An aspartate, flanked by positive charges, marked one end of the binding site on a putative lumazine-binding protein from Pseudomonadota. The site ran along the helix carrying that residue and across a neighboring strand.

Target sequence: MNEIQTIATAINGYFDLMYEADDSRFPDVFHEASLIHGLREGKLTAWSASEFRDVMRNRPSPASLKSPRDQEILSIEHTLPDLASAKVRVRIGQIGFLDHLTYHRVDGKWLVTSKAFHVAQIFPTGS

Starting 64-residue minibinder: VSRYRIVVLASAEALTDELIEAARERYLAAYGDEYELVSEEFFTDPRGRENVLFQFRRRDDDDD

A model of the two together, with the target as the first chain:
Amino acid sequence: MNEIQTIATAINGYFDLMYEADDSRFPDVFHEASLIHGLREGKLTAWSASEFRDVMRNRPSPASLKSPRDQEILSIEHTLPDLASAKVRVRIGQIGFLDHLTYHRVDGKWLVTSKAFHVAQIFPTGS
Amino acid sequence: VSRYRIVVLASAEALTDELIEAARERYLAAYGDEYELVSEEFFTDPRGRENVLFQFRRRDDDDD
Repeated sequence: MNEIQTIATAINGYFDLMYEADDSRFPDVFHEASLIHGLREGKLTAWSASEFRDVMRNRPSPASLKSPRDQEILSIEHTLPDLASAKVRVRIGQIGFLDHLTYHRVDGKWLVTSKAFHVAQIFPTGS
Repeated sequence: VSRYRIVVLASAEALTDELIEAARERYLAAYGDEYELVSEEFFTDPRGRENVLFQFRRRDDDDD
């Protein structure tokens, strides 16, 4: 598997984490030093990795709610051997997010080191 | 500006020809004016998930 396919595989693991919220998989996806920012309803959220992990622990996962799974990798840029970025869309419940993800290869693993998200779509109830 | 754009179609279920064709048409409509589709790479990741990786290359402006 080439390096772009390896990065895509890491992003698929990110999607699994967002859908299933399996807490044991969080450190396989996010570096502990990662930072998460997002804009929702005009307010900027700023979380450490541990704060975002707590947010995920304290909400029902999309999988537990049998939410539709809807996700896509829109772009991957592998710019240096240990640096990449991705743009993705991901559905969490009734909200479609657009995420900008920064990846670093740390000790042979591609880990998210920065996530910036924004609401991109609201799905109607029952869809 | 990157010379390449990588778009990946992945599914929790098996990818059908219909899904792949629909995605290809969507990506060509979205990116095809600026980029040329240069490859489609199929791979199964270590978790058994099927993927199609669409590689687009920015069209030259004749100075290459």

All structures were computed, and the effect of each substitution was judged from a prediction rather than measured.

At the start, the binder's Ile6 and Val8 made backbone hydrogen bonds to the target's Ile76 and Ile73. Binder residues 41 to 53 covered the target's N-terminus and helix, reaching the aspartate, Asp16. Each mutant was built on the best design so far, the current lead, and compared with it.

## Arg47 to Gly

Changing the binder's Arg47 to Gly left predicted binding about the same, and the starting design remained the lead. This loop arginine had formed a salt bridge with the target's Asp16 while lying near its Arg25. Glycine made no steady contact, so losing an attraction and a repulsion together may have evened out.

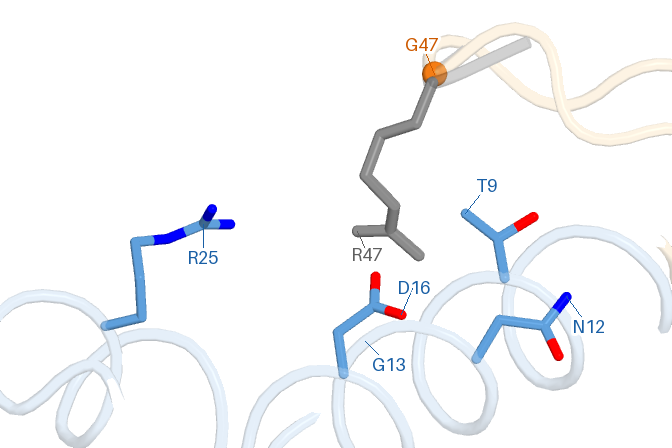
Arg47 to Gly near the target's Asp16 and Arg25, with the old side chain gray, the new residue orange and target residues blue. In every panel, a dashed line is a polar contact in that particular model; some don't hold up in repeat predictions, and the text doesn't count them.

## Ile6 to Met

Ile6 to Met gave a poorer predicted binder and was dropped. Methionine kept the backbone hydrogen bond and packing with the target's Ile76 but lost touch with its Ile4. The compact, branched isoleucine probably fitted better between these two nonpolar residues.

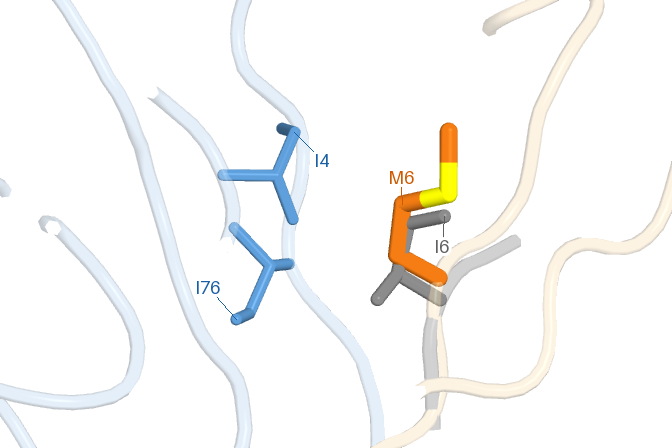
Ile6 to Met beside the target's Ile4 and Ile76.

## Val7 to Pro

With Val7 changed to Pro, the mutant was a better predicted binder and became the current lead. Both residues packed against the target's Leu74. Nearby, the binder's Ser2, Ile6 and Tyr31 gained hydrogen bonds to the target's Glu77, Ser75 and Leu74 backbone, respectively, although Arg5 and Ile6 lost some packing. Proline restricts the backbone and may have held this loop in a shape suited to the target strand.

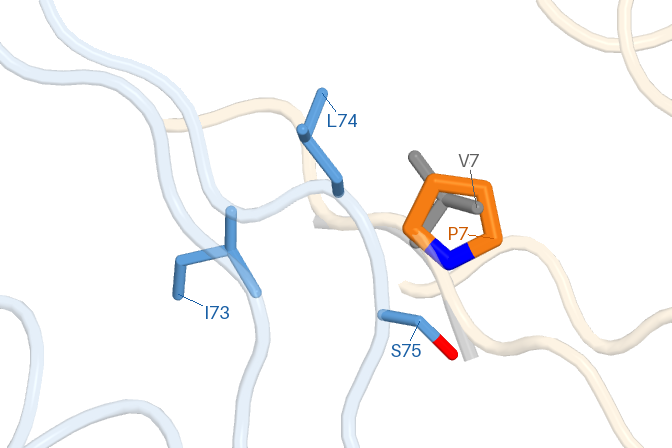
Val7 to Pro beside the target's Ile73, Leu74 and Ser75.

## Arg49 to Ser

Arg49 to Ser made a far poorer predicted binder and was discarded. From the binder's third strand, arginine had lain against the target's Asn12 and paired with Asp16. Serine offers neither that reach nor that charge, and the mutant could not be placed reliably on the target.

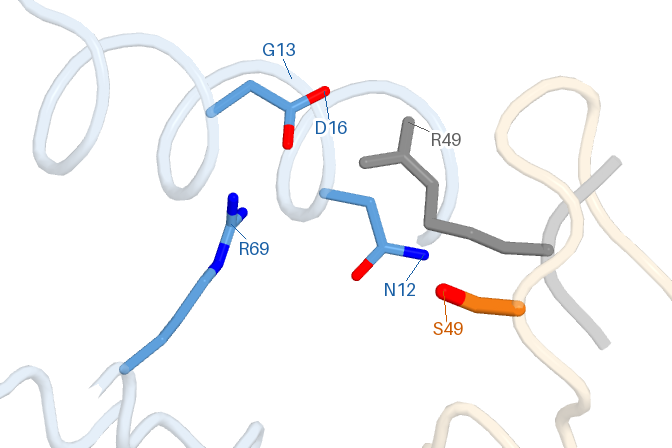
Arg49 to Ser near the target's Asn12, Asp16 and Arg69.

## Glu21 to Ala

A poorer predicted binder resulted from Glu21 to Ala, so glutamate stayed. Neither residue at this position in the binder's helix touched the target steadily, leaving the loss unexplained by contacts.

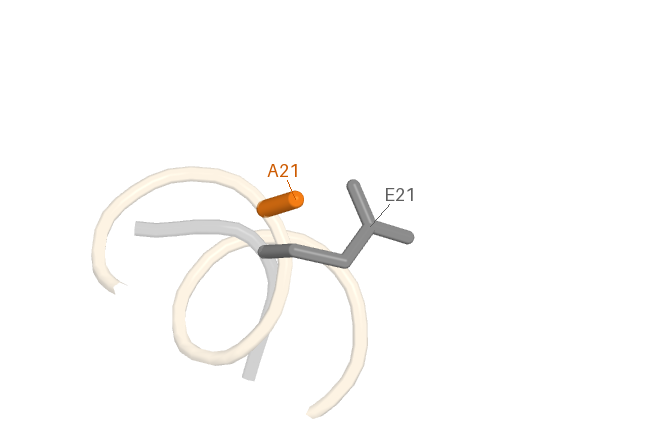
Glu21 to Ala, with no target residue close enough to draw.

## Phe43 to Met, Arg49 to Lys, Asn51 to Thr

Together, Phe43 to Met, Arg49 to Lys and Asn51 to Thr produced a far poorer predicted binder, and none was kept. In the lead, Phe43 packed against the target's Met1, Gln5 and Ala8, Arg49 paired with Asp16, and Asn51 hydrogen-bonded to Asn12. The mutant had no dependable binding position, and this comparison could not divide the blame.

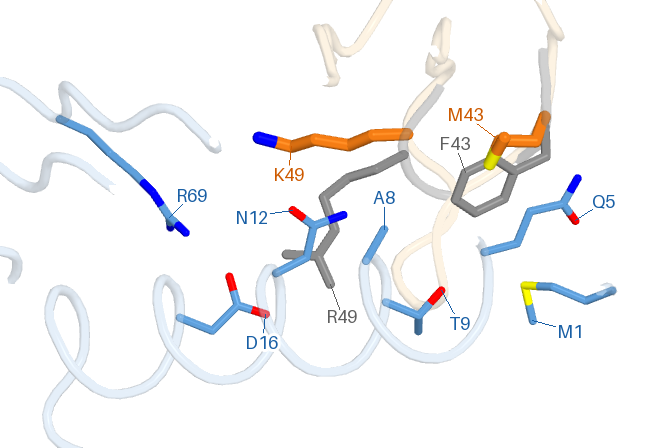
Phe43 to Met and Arg49 to Lys, laid onto the earlier design's pose near the target's Met1, Gln5, Asn12 and Asp16.

## Phe43 to Met

Phe43 to Met alone also gave a far poorer predicted binder and was rejected. Again no reliable complex emerged, so this substitution was enough to account for the triple mutant's result. The broad, rigid ring on the binder's second strand probably covered the target's Met1, Gln5 and Ala8 in a way that a flexible chain could not.

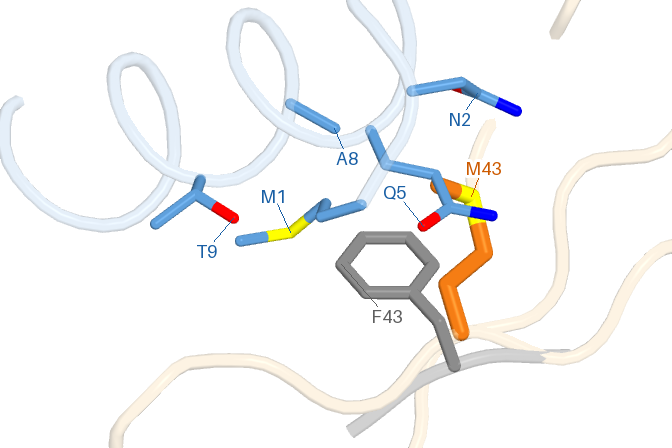
Phe43 to Met, laid onto the earlier design's pose near the target's Met1, Gln5 and Ala8.

## Leu53 to Ile

Leu53 to Ile yielded a better predicted binder, which took over as lead. Leucine had only grazed the target's Ile4 and Gln5, whereas isoleucine packed against both. The binder's Val8 and Glu41 also gained packing with the target's Ala8 and Gln5. Side chains branched at the beta carbon favor strands, so isoleucine may have steadied the binder's third strand.

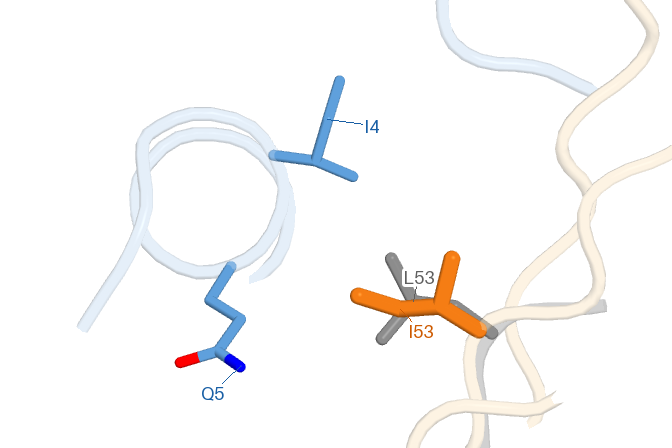
Leu53 to Ile beside the target's Ile4 and Gln5.

## Ser2 to Asn, Glu41 to Lys, Arg49 to Phe

The mutant carrying Ser2 to Asn, Glu41 to Lys and Arg49 to Phe was a much poorer predicted binder and was set aside. The new asparagine kept the hydrogen bond to the target's Glu77. Lys41 lost glutamate's hydrogen bonds to the target's Asn2 and Gln5, while Phe49 still touched Asn12 but could not pair with Asp16. Either loss could have contributed.

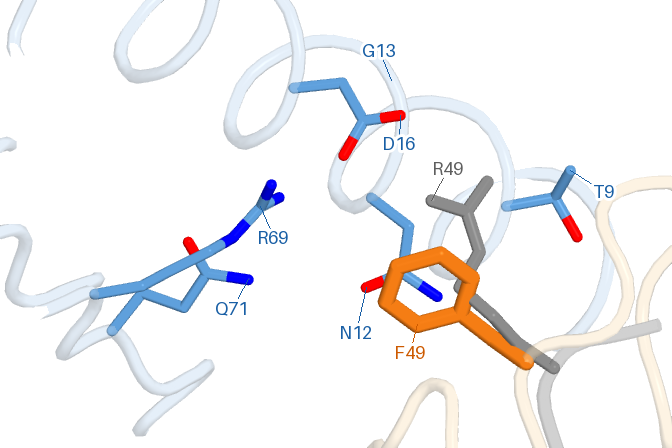
Arg49 to Phe near the target's Asn12, Asp16 and Arg69.

## Arg26 to Lys, Tyr31 to Trp, Arg49 to His

Combining Arg26 to Lys, Tyr31 to Trp and Arg49 to His made a far poorer predicted binder, leaving the lead unchanged. Lys26 preserved the salt bridge to the target's Glu72 but lay near its Arg89. Trp31 lost tyrosine's hydrogen bond to the target's Leu74 backbone, and His49 reached Asp16 with a hydrogen bond in place of a salt bridge. These effects could not be separated.

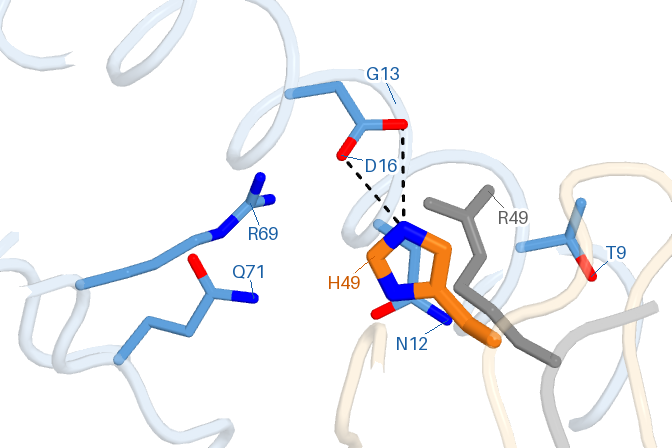
Arg49 to His near the target's Asn12, Asp16 and Arg69.

## Arg5 to Pro

Arg5 to Pro was discarded as a far poorer predicted binder. Both loop residues only brushed the target, but the binder's Ile6 lost its hydrogen bond to the target's Ser75, and Asp45 lost its packing on the target's Thr9. A proline here may have distorted the backbone beside the target strand.

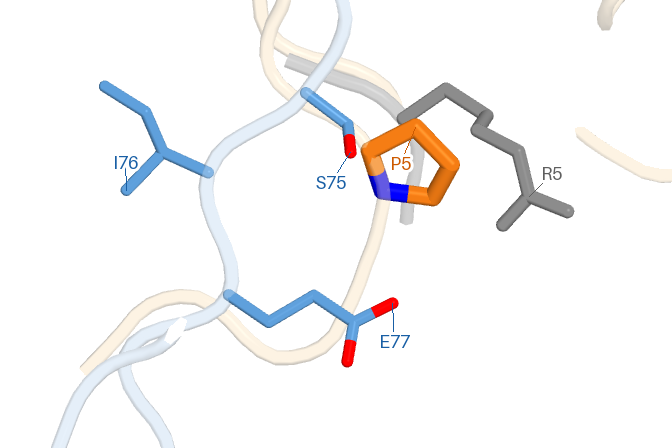
Arg5 to Pro beside the target's Ser75, Ile76 and Glu77.

## Arg47 to Lys

Arg47 to Lys made little difference to predicted binding and was not adopted. In the current lead, Arg47 no longer paired with the target's Asp16. Lysine restored that bridge but remained near the target's Arg25. As with glycine, the position appeared tolerant.

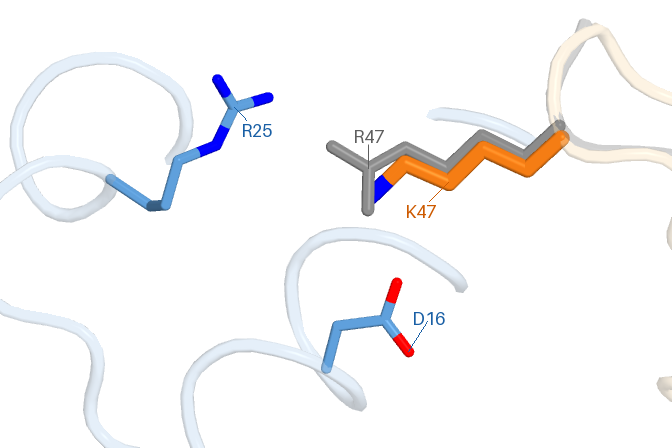
Arg47 to Lys near the target's Asp16 and Arg25.

## Ile53 to Val

Ile53 to Val gave a comparable predicted binder, and isoleucine stayed. The smaller valine only skimmed the target's Ile4, and the binder's Glu41 lost its contacts with the target's Gln5. Since valine matched isoleucine despite this, their shared beta branching may have mattered more than the extra packing.

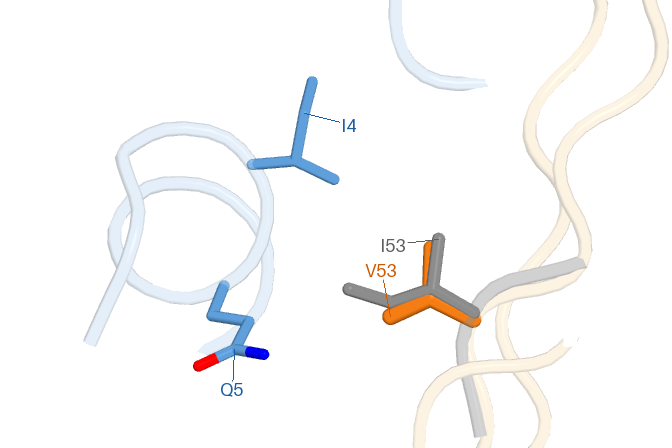
Ile53 to Val beside the target's Ile4 and Gln5.

## Ala10 to Leu

Replacing Ala10 with Leu gave a poorer predicted binder, which was dropped. From the binder's first strand, leucine packed against the target's Asn12, which alanine had hardly reached. However, the binder's Val8, Asp45 and Pro46 lost packing with the target's Ala8, Thr9 and Met1, suggesting that the added bulk propped the surfaces apart.

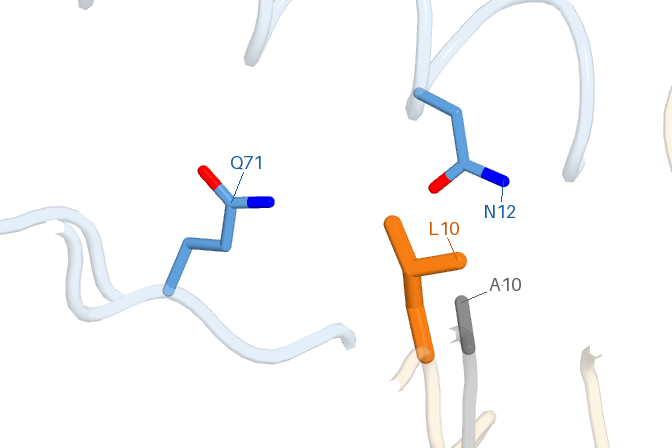
Ala10 to Leu near the target's Asn12 and Gln71.

## Val8 to Tyr

Val8 to Tyr produced a far poorer predicted binder and was rejected. Valine had nestled against the target's Ala8 and Ile73, with a backbone hydrogen bond to the latter. Tyrosine made only glancing contacts, and the binder's Ile6 lost its hydrogen bonds too. The ring was probably too large to let the backbones pair, and a new salt bridge from Arg47 to the target's Glu20 did not compensate.

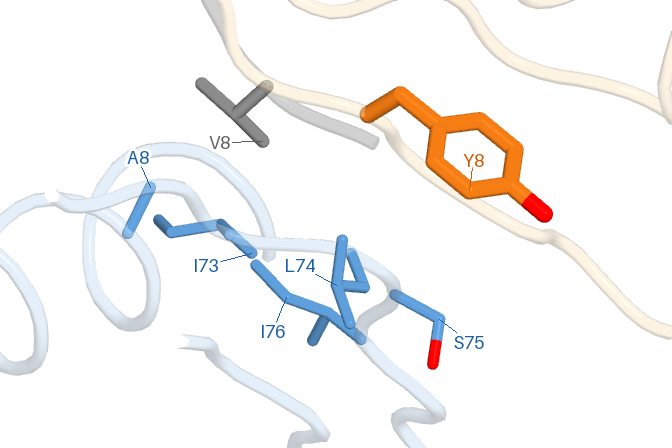
Val8 to Tyr near the target's Ala8 and Ile73 through Ile76.

## Arg5 to Phe

A far poorer predicted binder came from Arg5 to Phe, so the lead held. The ring added packing against the target's Leu74 and Ser75, but the binder's Tyr31 lost its hydrogen bond to Leu74, and Tyr27 its packing on the target's Glu72. Phenylalanine may have displaced the binder's helix.

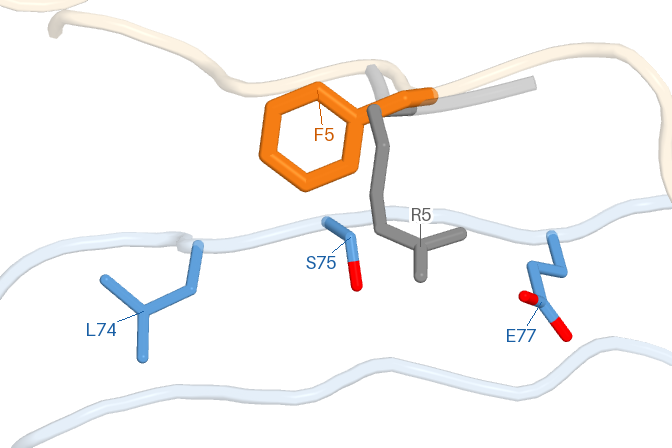
Arg5 to Phe beside the target's Leu74, Ser75 and Glu77.

## Arg5 to Gln, Ala12 to Asp, Ala30 to Arg

The mutant with Arg5 to Gln, Ala12 to Asp and Ala30 to Arg was a better predicted binder, and all three were carried forward. The new glutamine hydrogen-bonded to the target's Ser75, while the aspartate made no steady contact. On the binder's helix, Arg30 formed a salt bridge with the target's Glu72, which Tyr27 no longer touched. Both new polar contacts plausibly helped, but no substitution was tested alone.

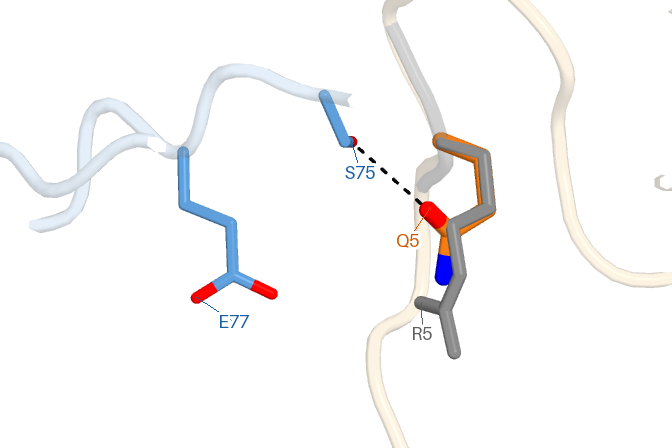
Arg5 to Gln beside the target's Ser75 and Glu77.

## Arg47 to Lys

On the new lead, Arg47 to Lys again left predicted binding essentially unchanged, and arginine stayed. Lysine paired with the target's Asp16, this time avoiding Arg25. The extra bridge may have added little because the binder's Arg49 already engaged that aspartate.

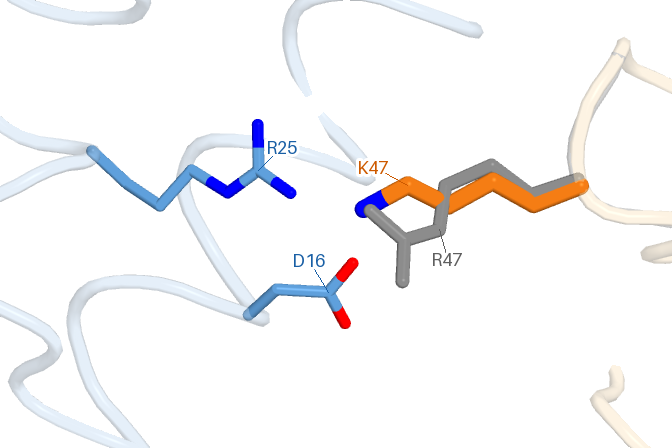
Arg47 to Lys near the target's Asp16 and Arg25.

## Phe42 to Arg

Phe42 to Arg gave neither a better nor a poorer predicted binder and was not kept. Neither residue contacted the target steadily. Strand side chains alternate direction, so this one probably pointed away from the face formed by the binder's Glu41 and Phe43.

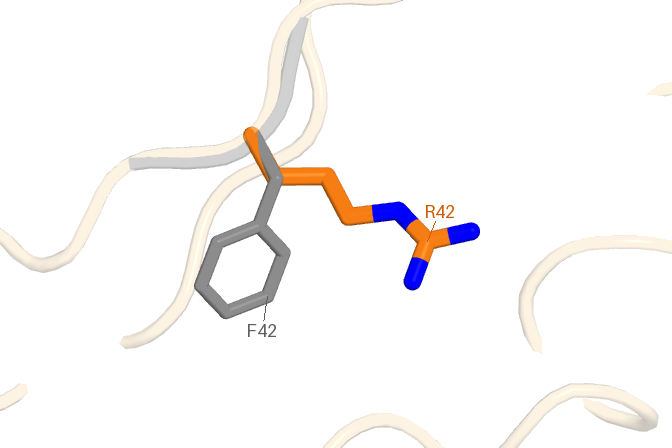
Phe42 to Arg, with no target residue close enough to draw.

## What the predictions favored

The best design combined Arg5 to Gln, Val7 to Pro, Ala12 to Asp, Ala30 to Arg and Leu53 to Ile. It was a far better predicted binder than the start, with a confidently modelled interface.

Final sequence: VSRYQIPVLASDEALTDELIEAARERYLARYGDEYELVSEEFFTDPRGRENVIFQFRRRDDDDD

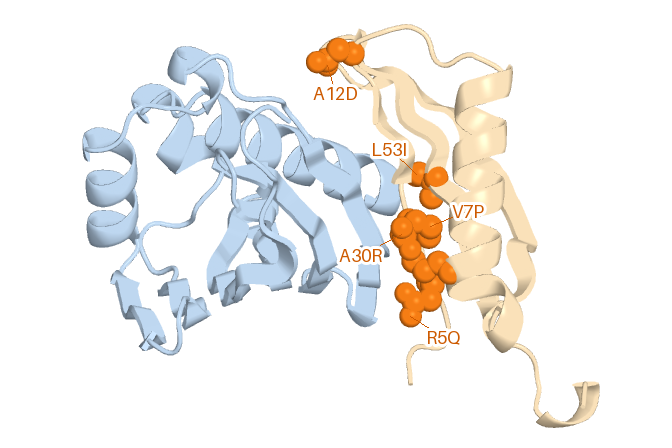
The final complex, with the target pale blue, the binder pale orange and side chains that differ from the start as orange spheres.

Along the target's strand, the predictions favored backbone pairing through compact, branched residues at binder positions 6 and 8, with proline between them. The best design added polar partners: glutamine at 5 for the target's Ser75, tyrosine at 31 for its Leu74 backbone, and arginines at 26 and 30 for its Glu72.

Over the target's helix, they favored an aromatic ring at binder position 43, a beta-branched residue at 53, and arginine at 49 reaching Asp16. Glu41 and Asn51 supplied hydrogen bonds, though neither was tested alone. Positions 42 and 47 tolerated the changes tried. The predictions disfavored added bulk at 8 or 10, proline or phenylalanine at 5, methionine at 6 or 43, alanine at 21, and every mutant that replaced Arg49.